User: The target is a SnoaL-like protein from Marinicella.

Target sequence: MNNDPLKITELYFNLSNQANLNAIELLFHPEATYSSAHTGLYYGIDDIMAMMKKFFDQFSSIHWQINAMKATDQHITETEFTCLTTDHSGVVVERSGVERLVVVDALIRHVEVR

Starting antibody Fv, numbered sequentially along each chain: VH: QVQLQESGPGLVKPSETLSLTCTVSGGSISDRRRSWGWIRQPPGKGLEWIGSILRGKLIDYNPSLKSRVTISVDTSKNQFSLKMNSMTAADTAVYYCARGEILGISAPTGHPNIYFEYWGQGTLVTVSS VL: QSALTQPPSVSGAPGQRVAISCTGSSANIGADNDVHWYQQLPRTAPKLLIYGNDERPSGVPDRFSGSQSGTSASLVITGLQPEDEADYFCQSTDDILGATVFGTGTKVTVL

Predicted structure:
Amino acid sequence: MNNDPLKITELYFNLSNQANLNAIELLFHPEATYSSAHTGLYYGIDDIMAMMKKFFDQFSSIHWQINAMKATDQHITETEFTCLTTDHSGVVVERSGVERLVVVDALIRHVEVR
Amino acid sequence: QVQLQESGPGLVKPSETLSLTCTVSGGSISDRRRSWGWIRQPPGKGLEWIGSILRGKLIDYNPSLKSRVTISVDTSKNQFSLKMNSMTAADTAVYYCARGEILGISAPTGHPNIYFEYWGQGTLVTVSS
Amino acid sequence: QSALTQPPSVSGAPGQRVAISCTGSSANIGADNDVHWYQQLPRTAPKLLIYGNDERPSGVPDRFSGSQSGTSASLVITGLQPEDEADYFCQSTDDILGATVFGTGTKVTVL
Repeated sequence: MNNDPLKITELYFNLSNQANLNAIELLFHPEATYSSAHTGLYYGIDDIMAMMKKFFDQFSSIHWQINAMKATDQHITETEFTCLTTDHSGVVVERSGVERLVVVDALIRHVEVR
Repeated sequence: QVQLQESGPGLVKPSETLSLTCTVSGGSISDRRRSWGWIRQPPGKGLEWIGSILRGKLIDYNPSLKSRVTISVDTSKNQFSLKMNSMTAADTAVYYCARGEILGISAPTGHPNIYFEYWGQGTLVTVSS
Repeated sequence: QSALTQPPSVSGAPGQRVAISCTGSSANIGADNDVHWYQQLPRTAPKLLIYGNDERPSGVPDRFSGSQSGTSASLVITGLQPEDEADYFCQSTDDILGATVFGTGTKVTVL
């Protein structure tokens, strides 16, 4: 098993591109937190997964393109991404952002996305 | 110290449903840090994974068995259970429950890599008329 | 048809070294999916012997060791003892099957 925060972050985005919410849930510490500038604050894995399911259900397809990814600290990664979404009406939206993950003992403890 | 004990009938008629229960002591079935599995072994043969409860909540099944297997949790009794429909002679096996740990998650598929450190003693289930 | 293949048997005299191979593919061991090993004494439940390719749980003697290379893994027993006579199974994840898979099993005989 690899405890490298960069490898955990790469896995997180790969699973997100698969919409594999069950596997994503396994990456989070049960008491993890999630902060989104657009959707708010979520406390604990159950709230986080409910938010993710609602988000993914809006779209017929979602793709995160990784433009850059780096470790900014021993436990913190920063990812610059472009996200392409297609809703159920076929409308395509492109959005860029930055996502930070705090990873401790191979588990995600916090996600910040803006 | 965690201990696991399988219980259920030792004899099942063909086409009927197997129902087994694993009682856990020395730990909680709802502990989100632990995973739990069902594994079987036909007499004189190898081990086959049936399915797992992942971190106290998510249920994962062997795709070759998924159409006839249901795994469930009863947190009030600290138990988890296996039901397997449409039993045949090929399903005669020792059935084990086990506690596992997720070591990693496969990047291509998201399937967990689990090792099983604590096992029940196993229960022989014979499918015979 | 098994995703992980082991020799059916190996043997050695007391004190000798035996090695048990676990041959997989790019879908399992070759996909960087770690290998675990179990010892099963007659009429008993399997016992975890090695996890994560090469880690020993507490209480497992250091004469048992594991390794992985490419699409295969190996369990080595040094200083073979009569009580090591058992069946040994490897285990990993298969990405194509989407399943936890066990090897075909190896009977170790102590001469």

All structures and binding outcomes here are computed predictions, not measurements.

Heavy-chain A107 and T109 in CDR-H3 form backbone hydrogen bonds with target N14 and N20, respectively. Should A107F/T109L be avoided?

Expert: Not necessarily; predicted binding is about the same. F107 rests against target E10, L11 and N14, while L109 only grazes L15 and N20. The added packing may offset the lost hydrogen bonds.

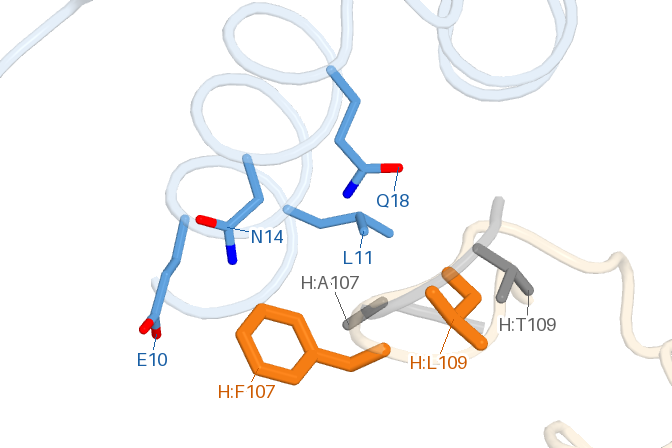
Heavy-chain A107F/T109L near target E10, L11, N14 and Q18, with old side chains gray, new ones orange and target residues blue. These views use one predicted model apiece and draw its polar contacts as dashes; the discussion ignores those that don't recur across predictions.

User: Heavy-chain L58 in CDR-H2 lies against target N22, E25 and L26, and heavy-chain P112 in CDR-H3 also meets L26. Is L58G/P112I an upgrade or a downgrade?

Expert: A large predicted downgrade, with no reliable placement on the target. Glycine removes a packing side chain, and losing proline may loosen CDR-H3, but either change could be responsible.

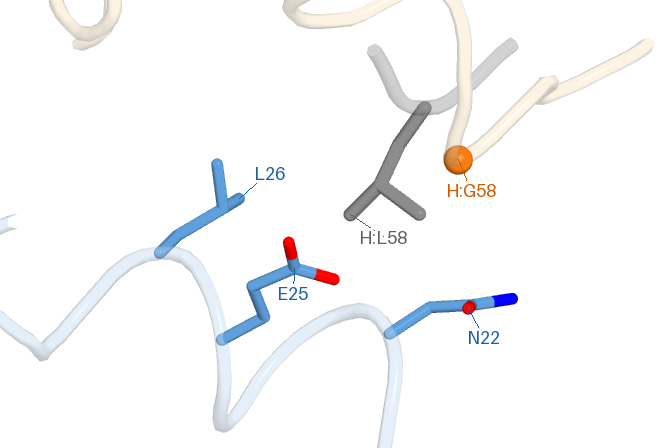
Heavy-chain L58G with target N22, E25 and L26.

User: Does heavy-chain L58M, at that same site against target N22, E25 and L26, improve binding?

Expert: No, it is predicted to be roughly neutral. Methionine keeps all those contacts, so a similarly sized hydrophobic side chain seems to serve equally well.

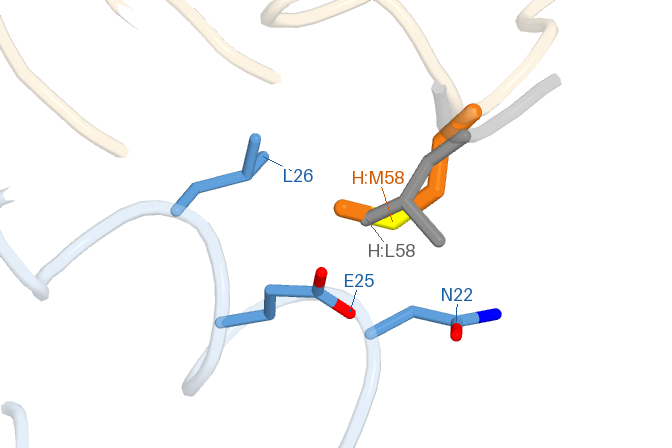
Heavy-chain L58M with target N22, E25 and L26.

User: Heavy-chain P108 in CDR-H3 has a backbone hydrogen bond with target Q18. How does P108E compare with the running best?

Expert: It probably matches it in predicted binding. Glutamate only brushes Q18, suggesting that the hydrogen bond is dispensable.

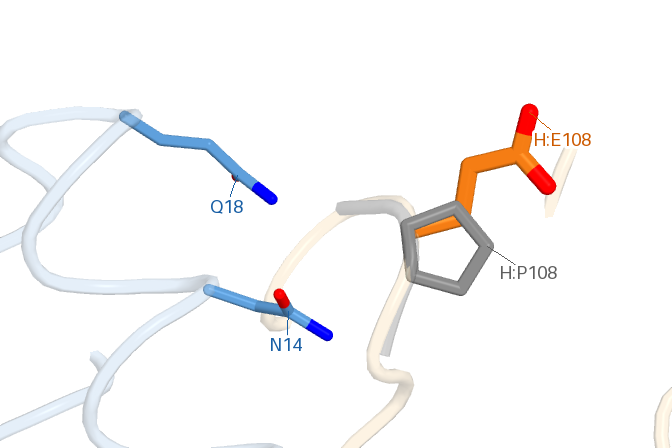
Heavy-chain P108E with target N14 and Q18.

User: Heavy-chain L103 in CDR-H3 hardly reaches target M1, while heavy-chain L58 sits against N22, E25 and L26. Does L58I/L103Y make the binder stick better?

Expert: Yes, predicted binding improves, and this variant becomes the running best. I58 keeps leucine's partners, and Y103 settles against M1. Either the branched isoleucine or the broad aromatic ring could improve the fit.

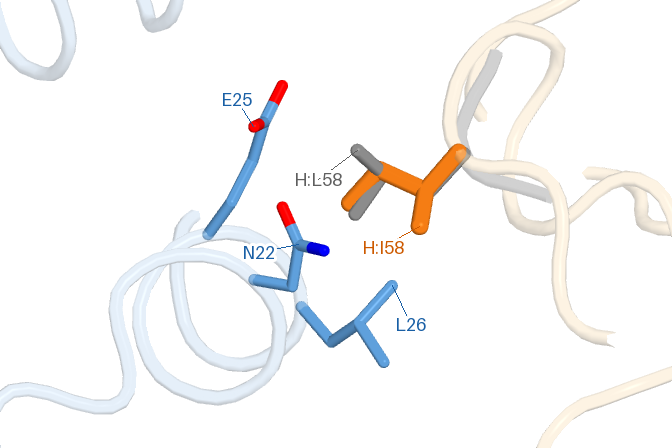
Heavy-chain L58I with target N22, E25 and L26.

User: Heavy-chain Y103 now leans on target M1. Is Y103S enhancing, neutral or detrimental for affinity?

Expert: Neutral, as modelled, so Y103 stays. Serine makes only faint contact with M1. The ring thus appears unnecessary, which hints that I58 contributes more to the previous gain.

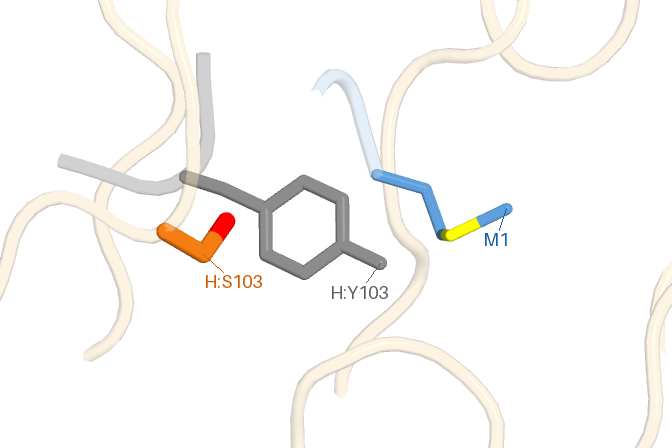
Heavy-chain Y103S with target M1.

User: Heavy-chain L54 in CDR-H2 nestles against target L26. Should L54K be avoided?

Expert: Yes, predicted binding drops sharply. Lysine still touches L26, and heavy-chain R55 gains a hydrogen bond to the target F28 backbone. However, heavy-chain K57 loses its salt bridge to D46, Y103 leaves M1, and T109 loses its bond to N20. A charge beside hydrophobic L26 probably unsettles the wider interface.

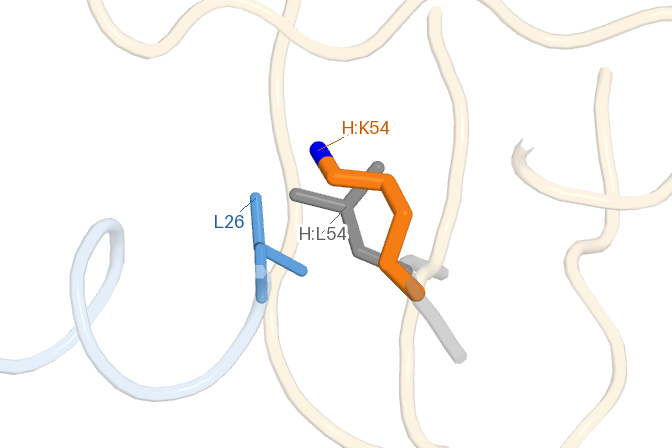
Heavy-chain L54K with target L26.

User: In the running best, heavy-chain P108 only skims target Q18. Is P108A an upgrade or a downgrade?

Expert: A predicted upgrade, making it the running best. Alanine touches Q18 just as lightly, so contacts do not explain the gain. Since glutamate is neutral here, removing proline does not seem sufficient by itself.

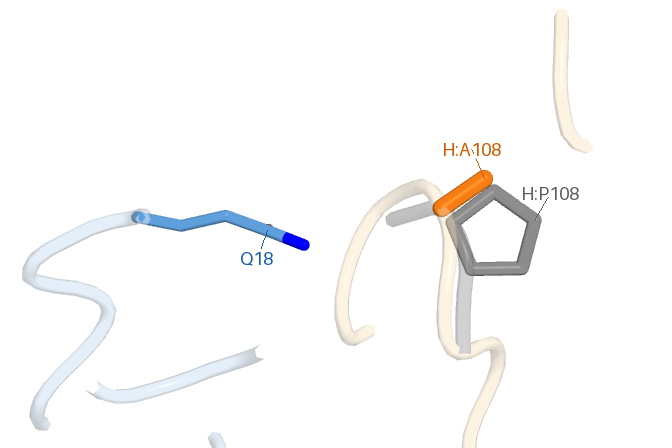
Heavy-chain P108A with target Q18.

User: Heavy-chain A107 now makes a backbone hydrogen bond with target Q18. Does A107L improve binding?

Expert: No, predicted binding worsens. Leucine meets target K7 instead, and the bonds to Q18 and from heavy-chain T109 to N20 disappear. Heavy-chain R55 and light-chain D34 gain hydrogen bonds to the backbones of target F28 and M1, respectively. The loop may shift unfavorably, though size alone is an unlikely cause, given the neutral A107F/T109L variant.

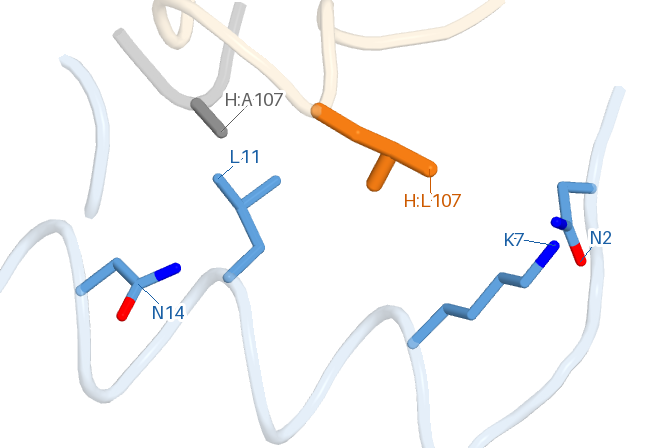
Heavy-chain A107L with target N2, K7, L11 and N14.

User: Heavy-chain G104 in CDR-H3 has no lasting contact with the target. Evaluate G104S against the running best.

Expert: The two are predicted to bind about equally. Serine finds no stable partner either, and the loop apparently has room for it.

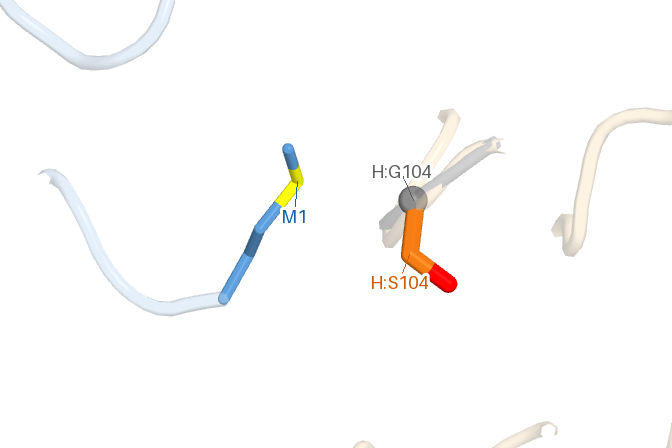
Heavy-chain G104S with target M1.

User: Heavy-chain Y103 rests on target M1, and heavy-chain G110 in CDR-H3 lightly touches L15, N20 and A23. Does Y103F/G110W tighten binding?

Expert: No, predicted binding is far worse. F103 keeps M1, and W110 presses against target A23 and L26. Heavy-chain R55 and I102 lose their packing with L26, and K57 loses D46, although the R55 and light-chain D34 hydrogen bonds seen with A107L reappear. Since position 103 tolerates serine, crowding by tryptophan is the likelier cause, but it is not tested alone.

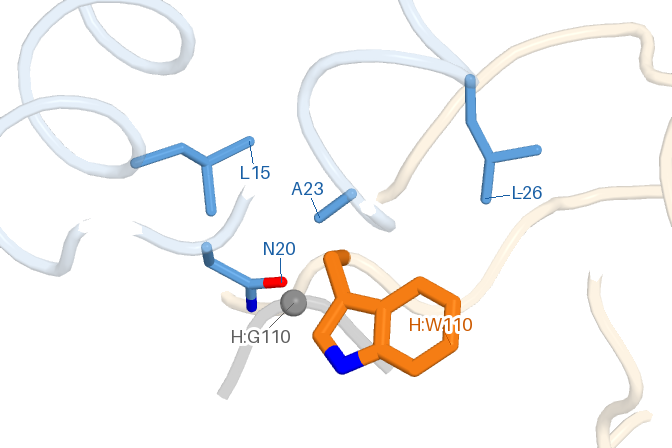
Heavy-chain G110W with target L15, N20, A23 and L26.

User: Heavy-chain R33 in CDR-H1 lies along target H29 and P30. How would you classify R33L: enhancing, neutral or detrimental?

Expert: Enhancing, by prediction, so it joins the running best. Leucine keeps the contact with P30. Arginine forms no salt bridge here, and a compact nonpolar side chain plausibly suits the proline ring better.

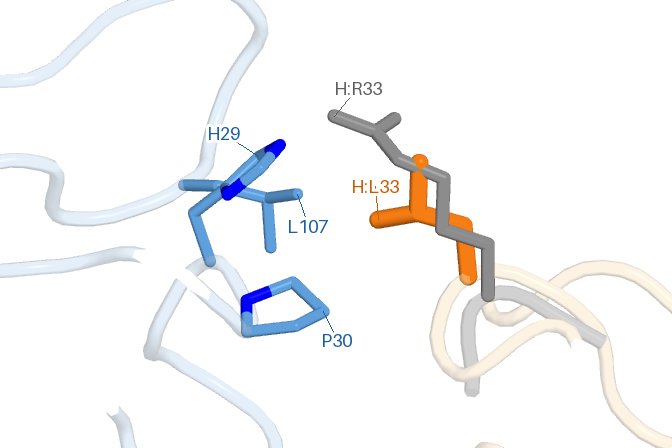
Heavy-chain R33L with target H29, P30 and L107.

User: Heavy-chain K57 in CDR-H2 packs against target E25 and forms salt bridges with E25 and D46. Heavy-chain T109 has a backbone hydrogen bond with N20. Should K57H/T109N be avoided?

Expert: No, it boosts predicted binding and becomes the running best. H57 lies against E25 and hydrogen-bonds to it, N109 preserves the N20 bond, and heavy-chain L33 now reaches H29. Lysine's salt bridges appear replaceable, perhaps because heavy-chain R32 pairs with the same acids. Neither change can be credited separately.

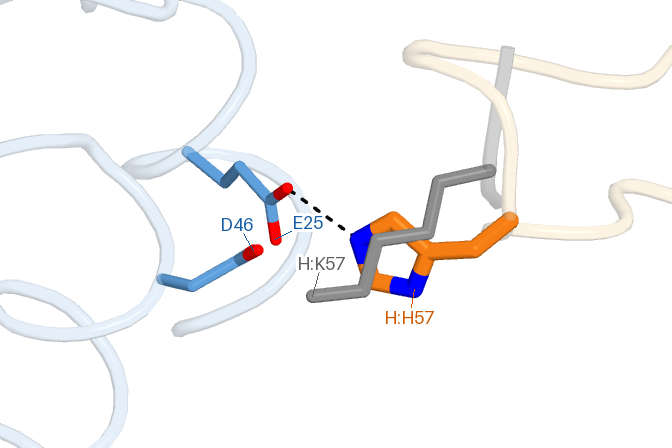
Heavy-chain K57H with target E25 and D46.

User: Heavy-chain R32 in CDR-H1 forms salt bridges with target E25 and D46 and touches P30, while heavy-chain G104 now grazes M1. Is R32H/G104K an upgrade or a downgrade?

Expert: A steep downgrade in predicted binding. H32 keeps only P30, and K104 finds no steady partner. Heavy-chain L33 loses H29 and H57 stops packing against E25, though R55 gains the F28 backbone bond. Losing the remaining salt bridges to these acids is the likely cause, but K104 may contribute.

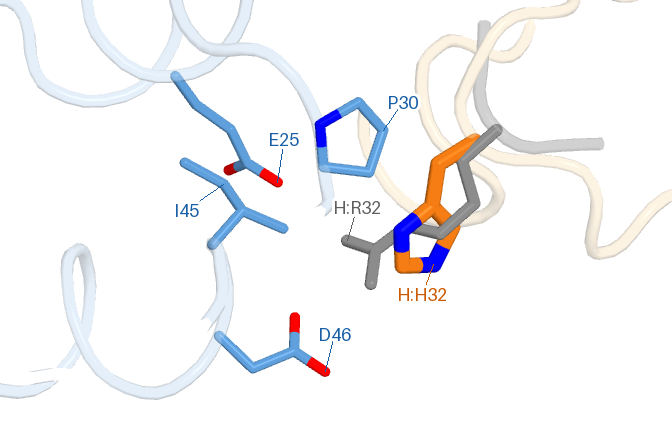
Heavy-chain R32H with target E25, P30, I45 and D46.

User: Which design is best overall, and what does this target want from a binder?

Expert: The best carries heavy-chain R33L/K57H/L58I/L103Y/P108A/T109N. It is predicted to bind far better than the starting design, with a confidently modelled interface.

Final sequence: VH: QVQLQESGPGLVKPSETLSLTCTVSGGSISDRLRSWGWIRQPPGKGLEWIGSILRGHIIDYNPSLKSRVTISVDTSKNQFSLKMNSMTAADTAVYYCARGEIYGISAANGHPNIYFEYWGQGTLVTVSS VL: QSALTQPPSVSGAPGQRVAISCTGSSANIGADNDVHWYQQLPRTAPKLLIYGNDERPSGVPDRFSGSQSGTSASLVITGLQPEDEADYFCQSTDDILGATVFGTGTKVTVL

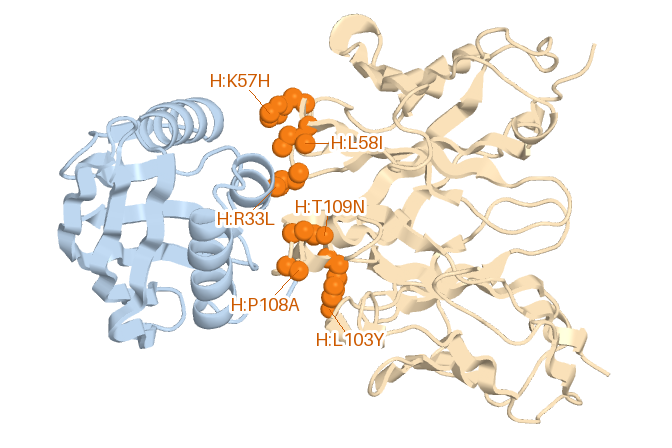
The final complex, with the target pale blue, the binder pale orange and side chains that differ from the start as orange spheres.

The predictions favor hydrophobic packing around target L26, supplied by heavy-chain L54, I102, I105 and P112, with I105 also reaching L11 and L27. Heavy-chain R55 hydrogen-bonds to the L26 backbone. Of these, only L54 is tested alone.

Beside that patch, they favor heavy-chain R32 pairing with target E25 and D46, H57 hydrogen-bonding to E25, a medium hydrophobic residue such as I58 against N22 and E25, and nonpolar L33 over H29 and P30. In CDR-H3, they favor alanine at 107 and 108, with backbone hydrogen bonds linking A107 to target Q18 and N109 to N20. Positions 103 and 104 tolerate serine.

They disfavor lysine at heavy-chain 54 and leucine at 107. On the weaker evidence of paired changes, also avoid bulk at 110, losing R32, and removing the side chain at 58 or the proline at 112.